A nanobody against ferrous iron transport protein A

The target is ferrous iron transport protein A from a Methanophagales archaeon.

Target sequence: MGGLVIEEVRSRSIKMVEKRVGDTNTDRGPVPLTMLLPGERAKIVALGAGSGRQRHFRTMGLKEGKIVVIIATQPARGPLVIDVEGTLIAIGRGMARQILIQKI

Starting nanobody, numbered sequentially along the chain: QVQLQESGGGLVQAGGSLRLSCAVSGSISSINLMGWYRQAPGKQREFVASITRGGRTVYRDSVKGRFTISRDNAKNTVYLQMNSLKPEDTAVYYCNAAELDPERAIIEGDYWGQGTQVTVSS

Predicted complex (target, then binder):
Amino acid sequence: MGGLVIEEVRSRSIKMVEKRVGDTNTDRGPVPLTMLLPGERAKIVALGAGSGRQRHFRTMGLKEGKIVVIIATQPARGPLVIDVEGTLIAIGRGMARQILIQKI
Amino acid sequence: QVQLQESGGGLVQAGGSLRLSCAVSGSISSINLMGWYRQAPGKQREFVASITRGGRTVYRDSVKGRFTISRDNAKNTVYLQMNSLKPEDTAVYYCNAAELDPERAIIEGDYWGQGTQVTVSS
């Protein structure tokens, strides 16, 4: 198993969806950036809540609609290195969990 | 100052192989992430493969099993061995080197080569 099931419609919030490694079904709902496998492509769909946090992410080069790829991970739960349409960004996992993506 | 120079591109028939090289020079002691990207005409530049100083690799799904990234630390050179080439692999290939500070989660340096053309014909 190892994953959550997509649940109720989006009347209130987007529910988190965990996918198994190798699942290619793109109809699944958005998931946190930390669930993306290295080398996979995804579209950013949300930058967390609150204008301050969203401004911070945008200053880093993150924006809804942009394509992101995880290009490196660090051991011991260290940061992710991601490519955002040609811009390399290091981001801590706590912050990365607040970014929602749709796997492409 | 870090400088990257790609080589090894060229024209090859589908099914063939090429090996790209990227020589890195300058103040390279802090480089701990290297990779290859490619850009076909009219498309966005896309990630191909990466390698850390410790040897961990990541590949774009479409090249996994066909391409191999490797690093020769003594020569400060990164390679991309490209096998089973397809016309869709045609692009300018760019080498990238980065200085990652893992404790602060920042990139202190980000360097790109000039690119080398790879053309795969049928």

All structures and outcomes described here are computed predictions, not experimental measurements.

The first mutant carries Asp110→Asn in the nanobody's CDR3, and it comes out behind the parent, here the starting design, in the prediction. Asp110 only grazes the target's Leu88, yet with asparagine the model finds no reliable way to place the nanobody. The mutation keeps the shape and removes the charge, so the carboxylate may matter in a way the contacts do not show.

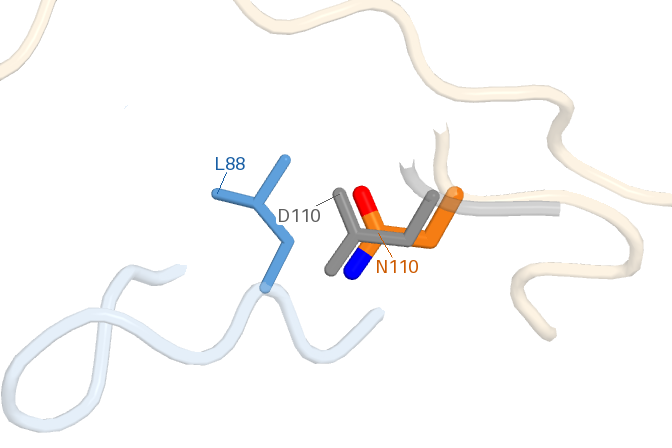
Asp110→Asn beside the target's Leu88, with the old side chain in gray, the new one in orange and target residues in blue. These views use one predicted model apiece and draw its polar contacts as dashes; a bond that most other predictions lack is treated as absent in the text.

Arg104→Gly, also in CDR3, is strongly disfavored by the calculation. The arginine has no consistent contact with the target, so the contacts do not explain why the mutant has no dependable pose. Glycine allows far more backbone freedom, and it may loosen a loop whose other residues do touch the target.

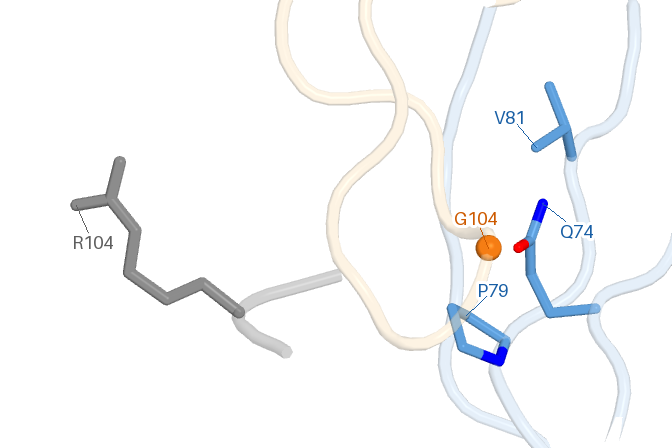
Arg104→Gly, laid onto the parent's pose, with the target's Gln74, Pro79 and Val81.

With Val58→Leu in CDR2, the modelled interface deteriorates sharply. The valine rests against the target's Pro38 and Ile71, whereas the leucine mutant cannot be docked with confidence. Leucine is just as hydrophobic, but it is longer and branches farther from the backbone, so shape is the likely problem.

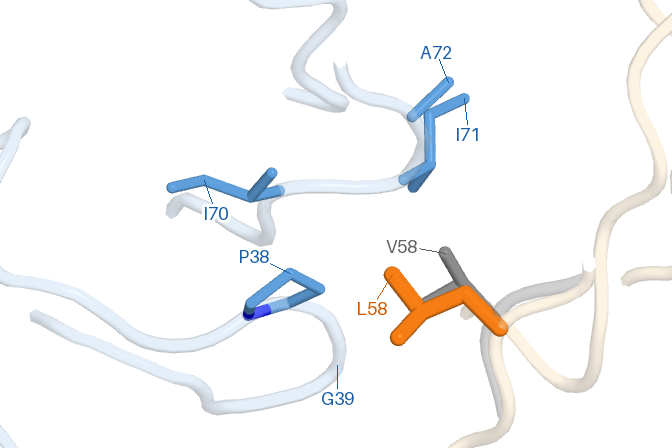
Val58→Leu, laid onto the parent's pose, with the target's Pro38, Gly39, Ile70, Ile71 and Ala72.

Leu100→Asn in CDR3 makes the nanobody much less likely to bind, by the model. The leucine lies against the target's Gln74 and Val81, and without it no convincing complex forms. A polar amide is probably a poor cover for the valine, since burying it costs hydrogen bonds to water that a hydrocarbon cannot replace.

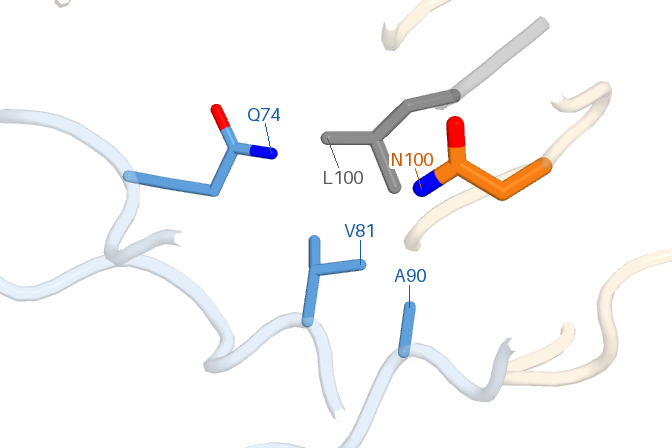
Leu100→Asn with the target's Gln74, Val81 and Ala90.

Asp110→Tyr is expected to hurt. An aromatic ring might seem a suitable neighbor for the target's Leu88, which the aspartate just brushes, but the placement again becomes uncertain. Asparagine and tyrosine differ greatly in size and both lack the negative charge, which is consistent with some role for that charge. The parent is still the starting design.

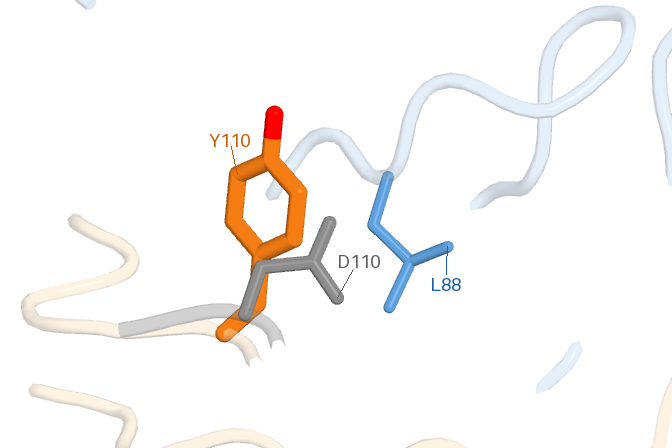
Asp110→Tyr beside the target's Leu88.

Ala105→Asn in CDR3 comes out ahead in the prediction, and this mutant becomes the parent. Both side chains sit against Pro79, in a loop of the target, and the only other difference noted is that the nanobody's Ile107 loses its packing on the target's Leu88. No new hydrogen bond to the target appears, so the contacts do not account for the gain. Asparagine may suit the local conformation of CDR3 better.

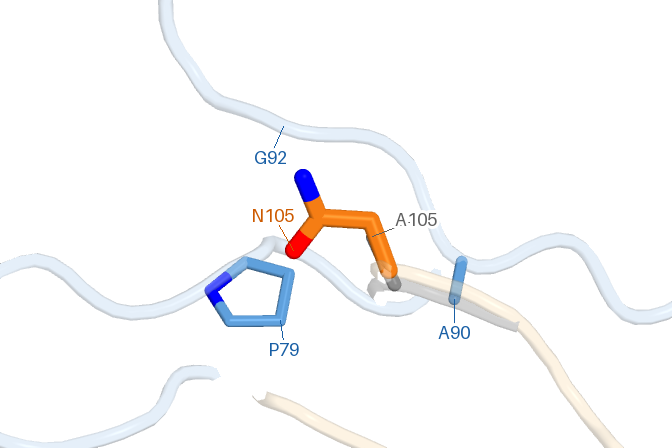
Ala105→Asn with the target's Pro79, Ala90 and Gly92.

In CDR2, Arg56→Tyr leaves the mutant far behind its parent in the prediction. The arginine makes only glancing contact with the target's Pro75, and with tyrosine the model cannot settle on a pose. So faint a contact hardly explains the loss, though a rigid ring may be harder to accommodate here than a flexible, charged chain.

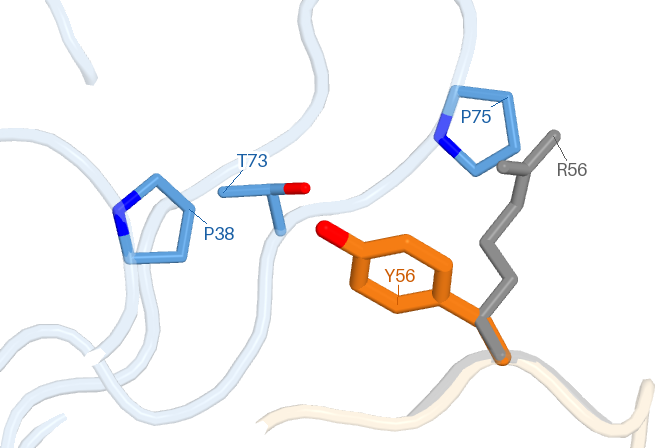
Arg56→Tyr, laid onto the parent's pose, with the target's Pro38, Thr73 and Pro75.

Asn96→Met, at the base of CDR3, is strongly favored by the calculation. The asparagine scarcely reaches the target's Leu88, while methionine packs against it. A longer, flexible, nonpolar side chain is a natural partner for a leucine, and that probably drives the gain. The surroundings adjust too: the nanobody's Tyr37 gives up packing on Leu88 and gains a hydrogen bond to the target's Asp83. Its Arg56 settles against the target's Thr73 and its Ile107 against Val81, while its Phe47 leaves Val69. The parent from here carries both Asn105 and Met96.

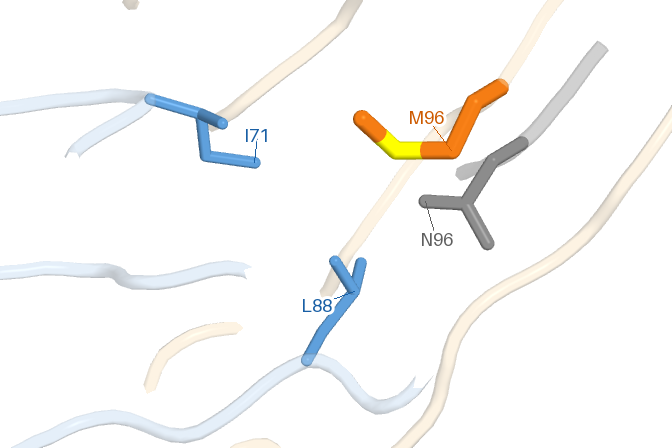
Asn96→Met with the target's Ile71 and Leu88.

Ser50→Ala in CDR2 is expected to hurt badly. The serine forms a hydrogen bond to the backbone of Ile71, in a strand of the target, and the alanine mutant has no trustworthy pose. Because alanine removes only the hydroxyl, this is a fairly direct sign that the bond helps hold the modelled complex in register.

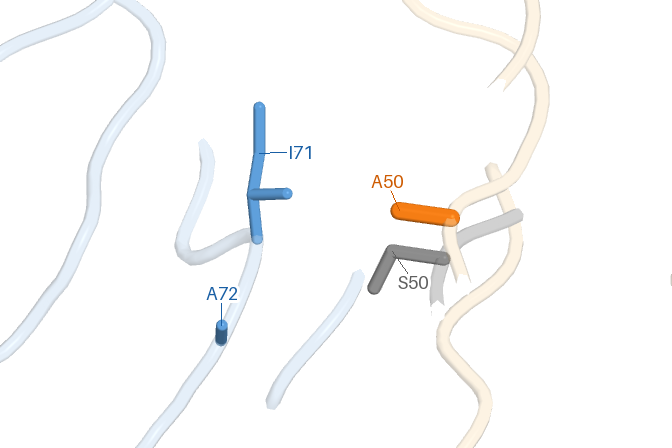
Ser50→Ala with the target's Ile71 and Ala72.

Ser50→Ile also makes binding far less likely, by the model. The hydrogen bond to the backbone of the target's Ile71 is again impossible, and again no reliable placement emerges. Extra hydrophobic bulk apparently cannot stand in for the hydroxyl, even next to a nonpolar target residue, and it may crowd the strand as well.

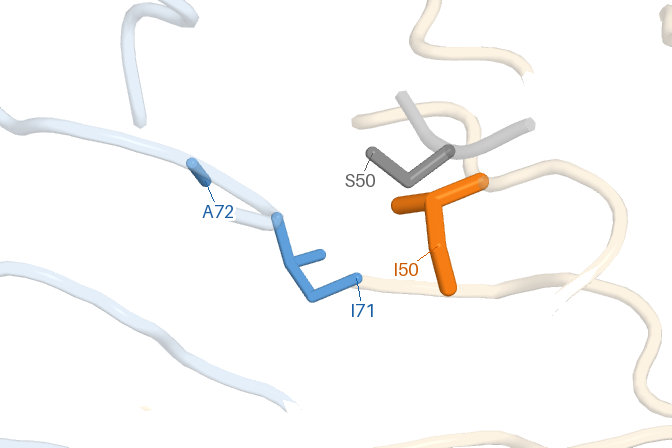
Ser50→Ile with the target's Ile71 and Ala72.

Tyr59→Gln in CDR2 leaves the prediction essentially unchanged, and the parent is kept. Either side chain has only marginal contact with the target's Pro38 and Gly39. In the mutant, the nanobody's Arg60 packs on the target's Arg41, and its Asp61 makes a backbone-to-backbone hydrogen bond with Gly39 and no longer sits near the like-charged Glu40. Meanwhile the nanobody's Ile107 and Asp110 lose their packing on the target's Val81 and Leu88, respectively. These gains and losses may simply offset each other.

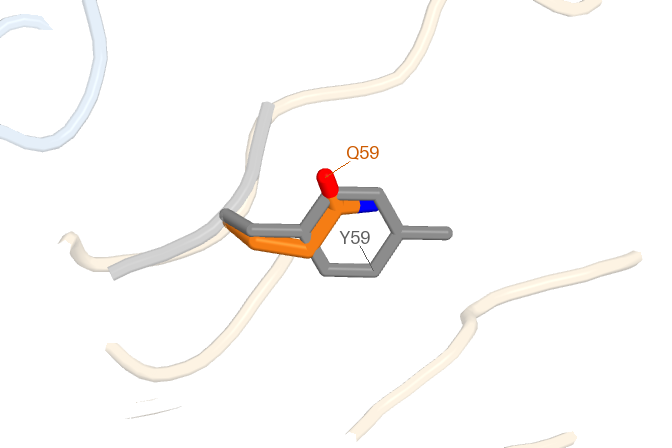
Tyr59→Gln, with no target residue close enough to be drawn.

The calculation is indifferent to Ile106→Leu in CDR3, which is not carried forward. Both isomers just skim the target's Ala90, and no other contact changes. Moving the branch point presumably matters little in a side chain so loosely engaged with the target.

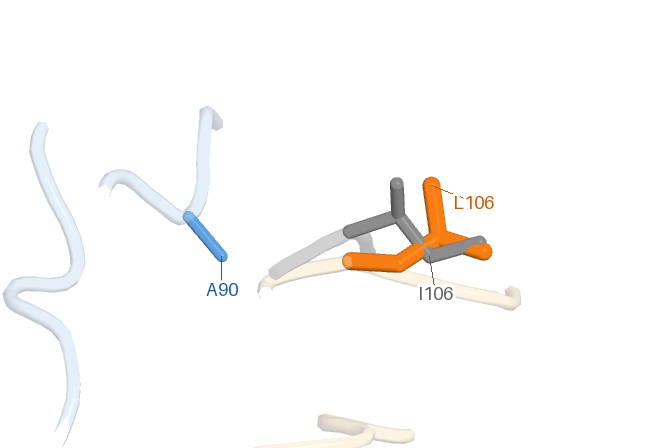
Ile106→Leu beside the target's Ala90.

Pro102→Met, in the same loop, comes out about level with the parent and is not kept either. The proline rests on the target's Pro79. Methionine preserves that contact and extends to the target's Gln74, while the nanobody's Arg56 picks up Pro75. The added packing brings no predicted benefit, perhaps because it is paid for with the rigidity that proline gives the loop.

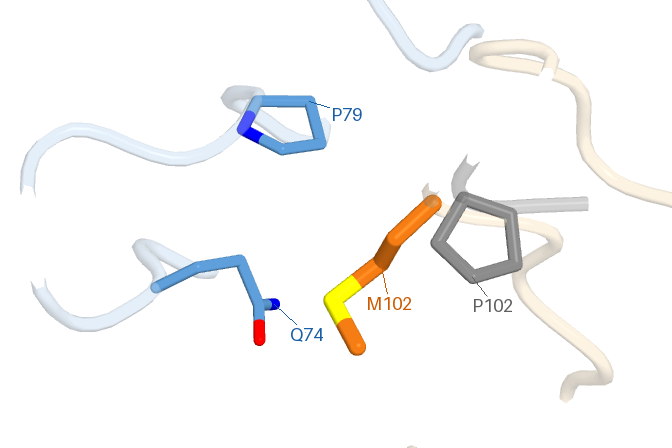
Pro102→Met with the target's Gln74 and Pro79.

Arg56→His is disfavored by the calculation. In the present parent the arginine lies against the target's Thr73, and the shorter histidine keeps no lasting contact with the target. Together with the tyrosine result on the earlier parent, this suggests that arginine's reach, flexibility or charge suits the position better than a ring does.

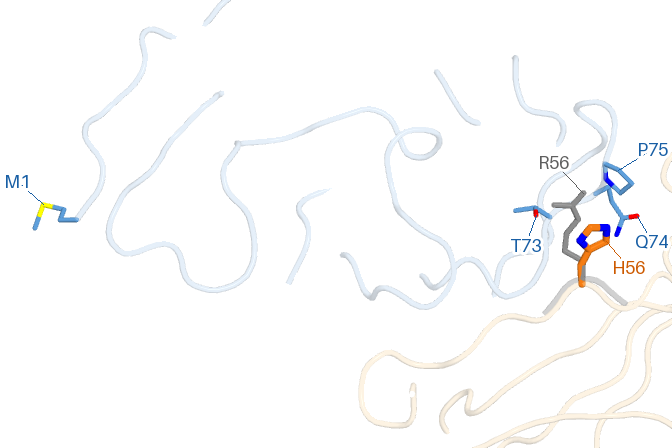
Arg56→His with the target's Met1, Thr73, Gln74 and Pro75.

The modelled interface deteriorates with Val58→Ile. Isoleucine retains the valine's contacts with the target's Pro38 and Ile71 and adds one with Ala72, so the loss does not come from missing contacts. Both isoleucine and leucine are one carbon larger than valine, which points to a space that valine already fills. Isoleucine shares valine's branching next to the backbone, and this may be why it still yields a pose, although the two mutants have different parents.

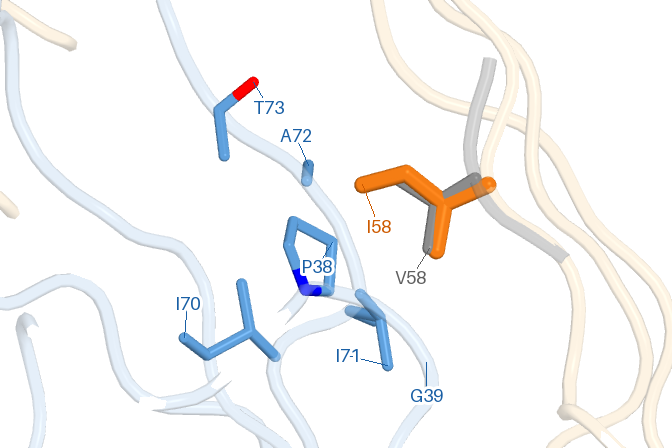
Val58→Ile with the target's Pro38, Gly39, Ile70, Ile71, Ala72 and Thr73.

Leu100→Asp falls far behind in the prediction. The leucine's packing on the target's Gln74 and Val81 gives way to a complex the model cannot place with any assurance. Burying a carboxylate against valine would be costly, but neutral asparagine also fares very poorly here, so the common cause is probably the loss of leucine's nonpolar bulk.

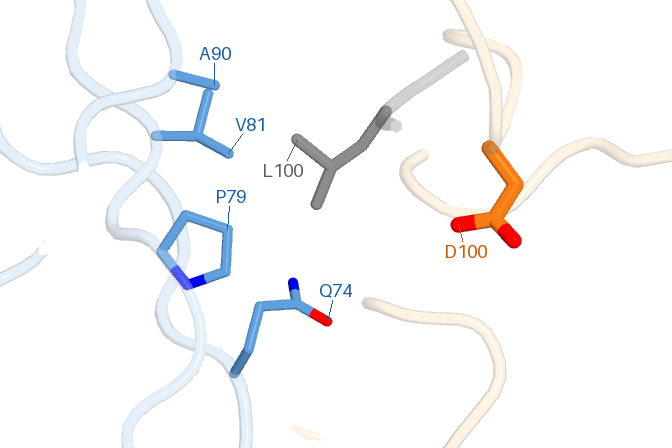
Leu100→Asp, laid onto the parent's pose, with the target's Gln74, Pro79, Val81 and Ala90.

Ile107→Phe in CDR3 is expected to hurt considerably. In this parent the isoleucine nestles among Val81, Leu88, Ile89 and Ala90 on the target's strands, whereas phenylalanine touches only Leu88. The nanobody's Leu100 also loses the target's Gln74, and new contacts from its Pro102 to Gln74 and its Leu33 to Ile71 do not compensate. The broad, flat ring seems unable to enter the space that the branched chain occupies.

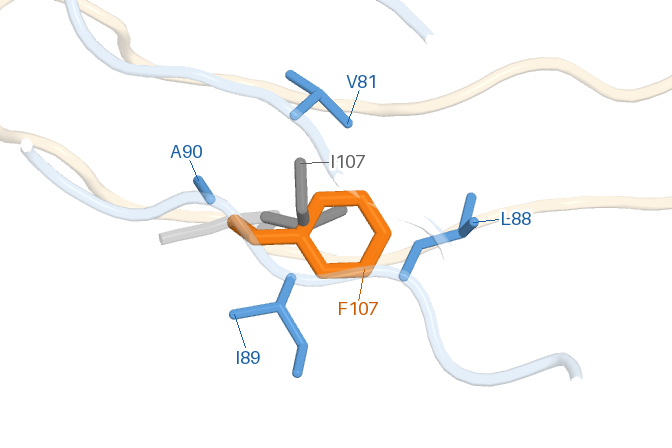
Ile107→Phe with the target's Val81, Leu88, Ile89 and Ala90.

Ser50→Pro is heavily disfavored by the calculation. Proline packs against the target's Ile71, but the hydrogen bond to that residue's backbone is gone. The nanobody's Arg56 and Ile107 also come away from the target's Thr73 and Val81. Its Phe47 regains the target's Val69 and its Asp61 moves clear of Glu40, without rescuing the mutant. Alanine, isoleucine and proline all lack the hydroxyl, which is the simplest explanation for all three outcomes.

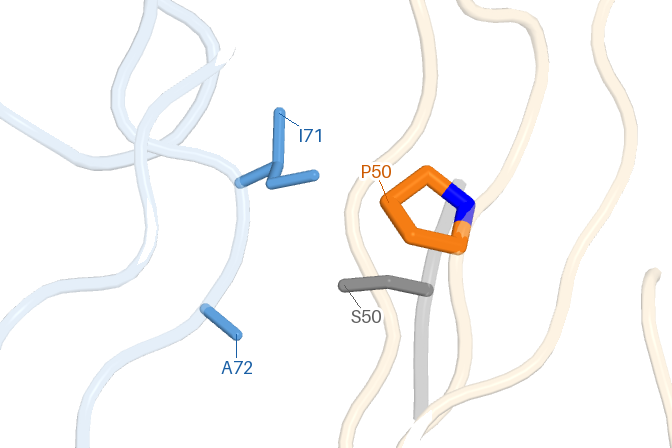
Ser50→Pro with the target's Ile71 and Ala72.

With Tyr59→Lys the modelled interface neither improves nor deteriorates appreciably, so the parent stands. Lysine, like tyrosine, stays at the fringe of the target's Pro38 and Gly39. The nanobody's Arg60 packs on the target's Arg41, both Arg60 and the nanobody's Asp61 form hydrogen bonds to the backbone of Gly39, and Asp61 is no longer close to the target's Glu40. Glutamine causes a similar rearrangement with the same neutral outcome, so this edge of the interface seems to carry little weight.

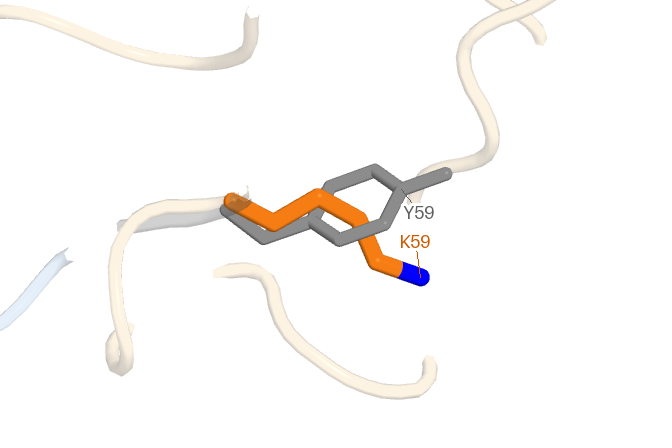
Tyr59→Lys, with no target residue close enough to be drawn.

The best design overall is the starting nanobody with Ala105→Asn and Asn96→Met. It comes out far ahead of the start in the prediction, and its interface is modelled with confidence.

Final sequence: QVQLQESGGGLVQAGGSLRLSCAVSGSISSINLMGWYRQAPGKQREFVASITRGGRTVYRDSVKGRFTISRDNAKNTVYLQMNSLKPEDTAVYYCMAAELDPERNIIEGDYWGQGTQVTVSS

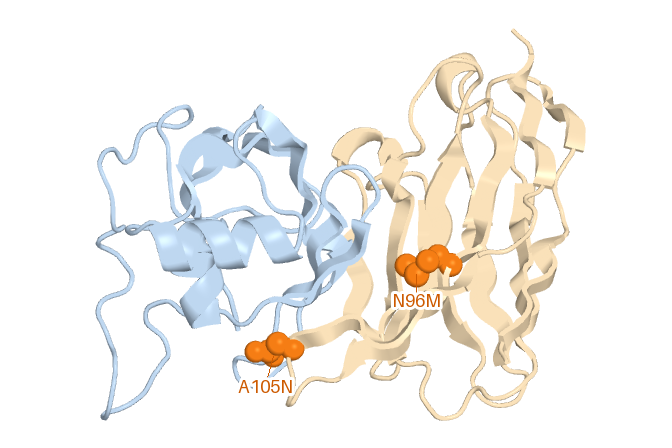
The whole final complex, with the target in pale blue, the nanobody in pale orange and the side chains that differ from the start as orange spheres.

What the predictions favor against this target is closely fitted aliphatic packing on its strands, together with a well-placed hydrogen bond to its backbone. On the nanobody, that means methionine at 96 against the target's Leu88, leucine at 100 over Gln74 and Val81, and isoleucine at 107 among Val81, Leu88, Ile89 and Ala90. It also means a compact valine at 58 against the target's Pro38 and Ile71, and serine at 50 bonding to the backbone of Ile71. The nanobody's Leu33, Tyr37 and Phe47 complete this surface in the model, with Tyr37 bonded to the target's Asp83, but none of them is tested by mutation.

Around that core, the calculation prefers asparagine to alanine at the nanobody's position 105, beside the target's Pro79, and it favors keeping Arg56, Arg104 and Asp110 even though their contacts are modest or absent. Nanobody positions 59, 102 and 106 tolerate the substitutions tried, without gain. The predictions argue against losing the hydroxyl at 50, enlarging the side chain at 58, placing short polar residues at 100, putting rings at 56 or 107, introducing glycine at 104, and replacing the acid at 110. Extra contacts alone do not make a design more likely to bind, by the model, and the largest gain comes where a polar residue that hardly reaches a hydrophobic target side chain gives way to a nonpolar one that fits against it.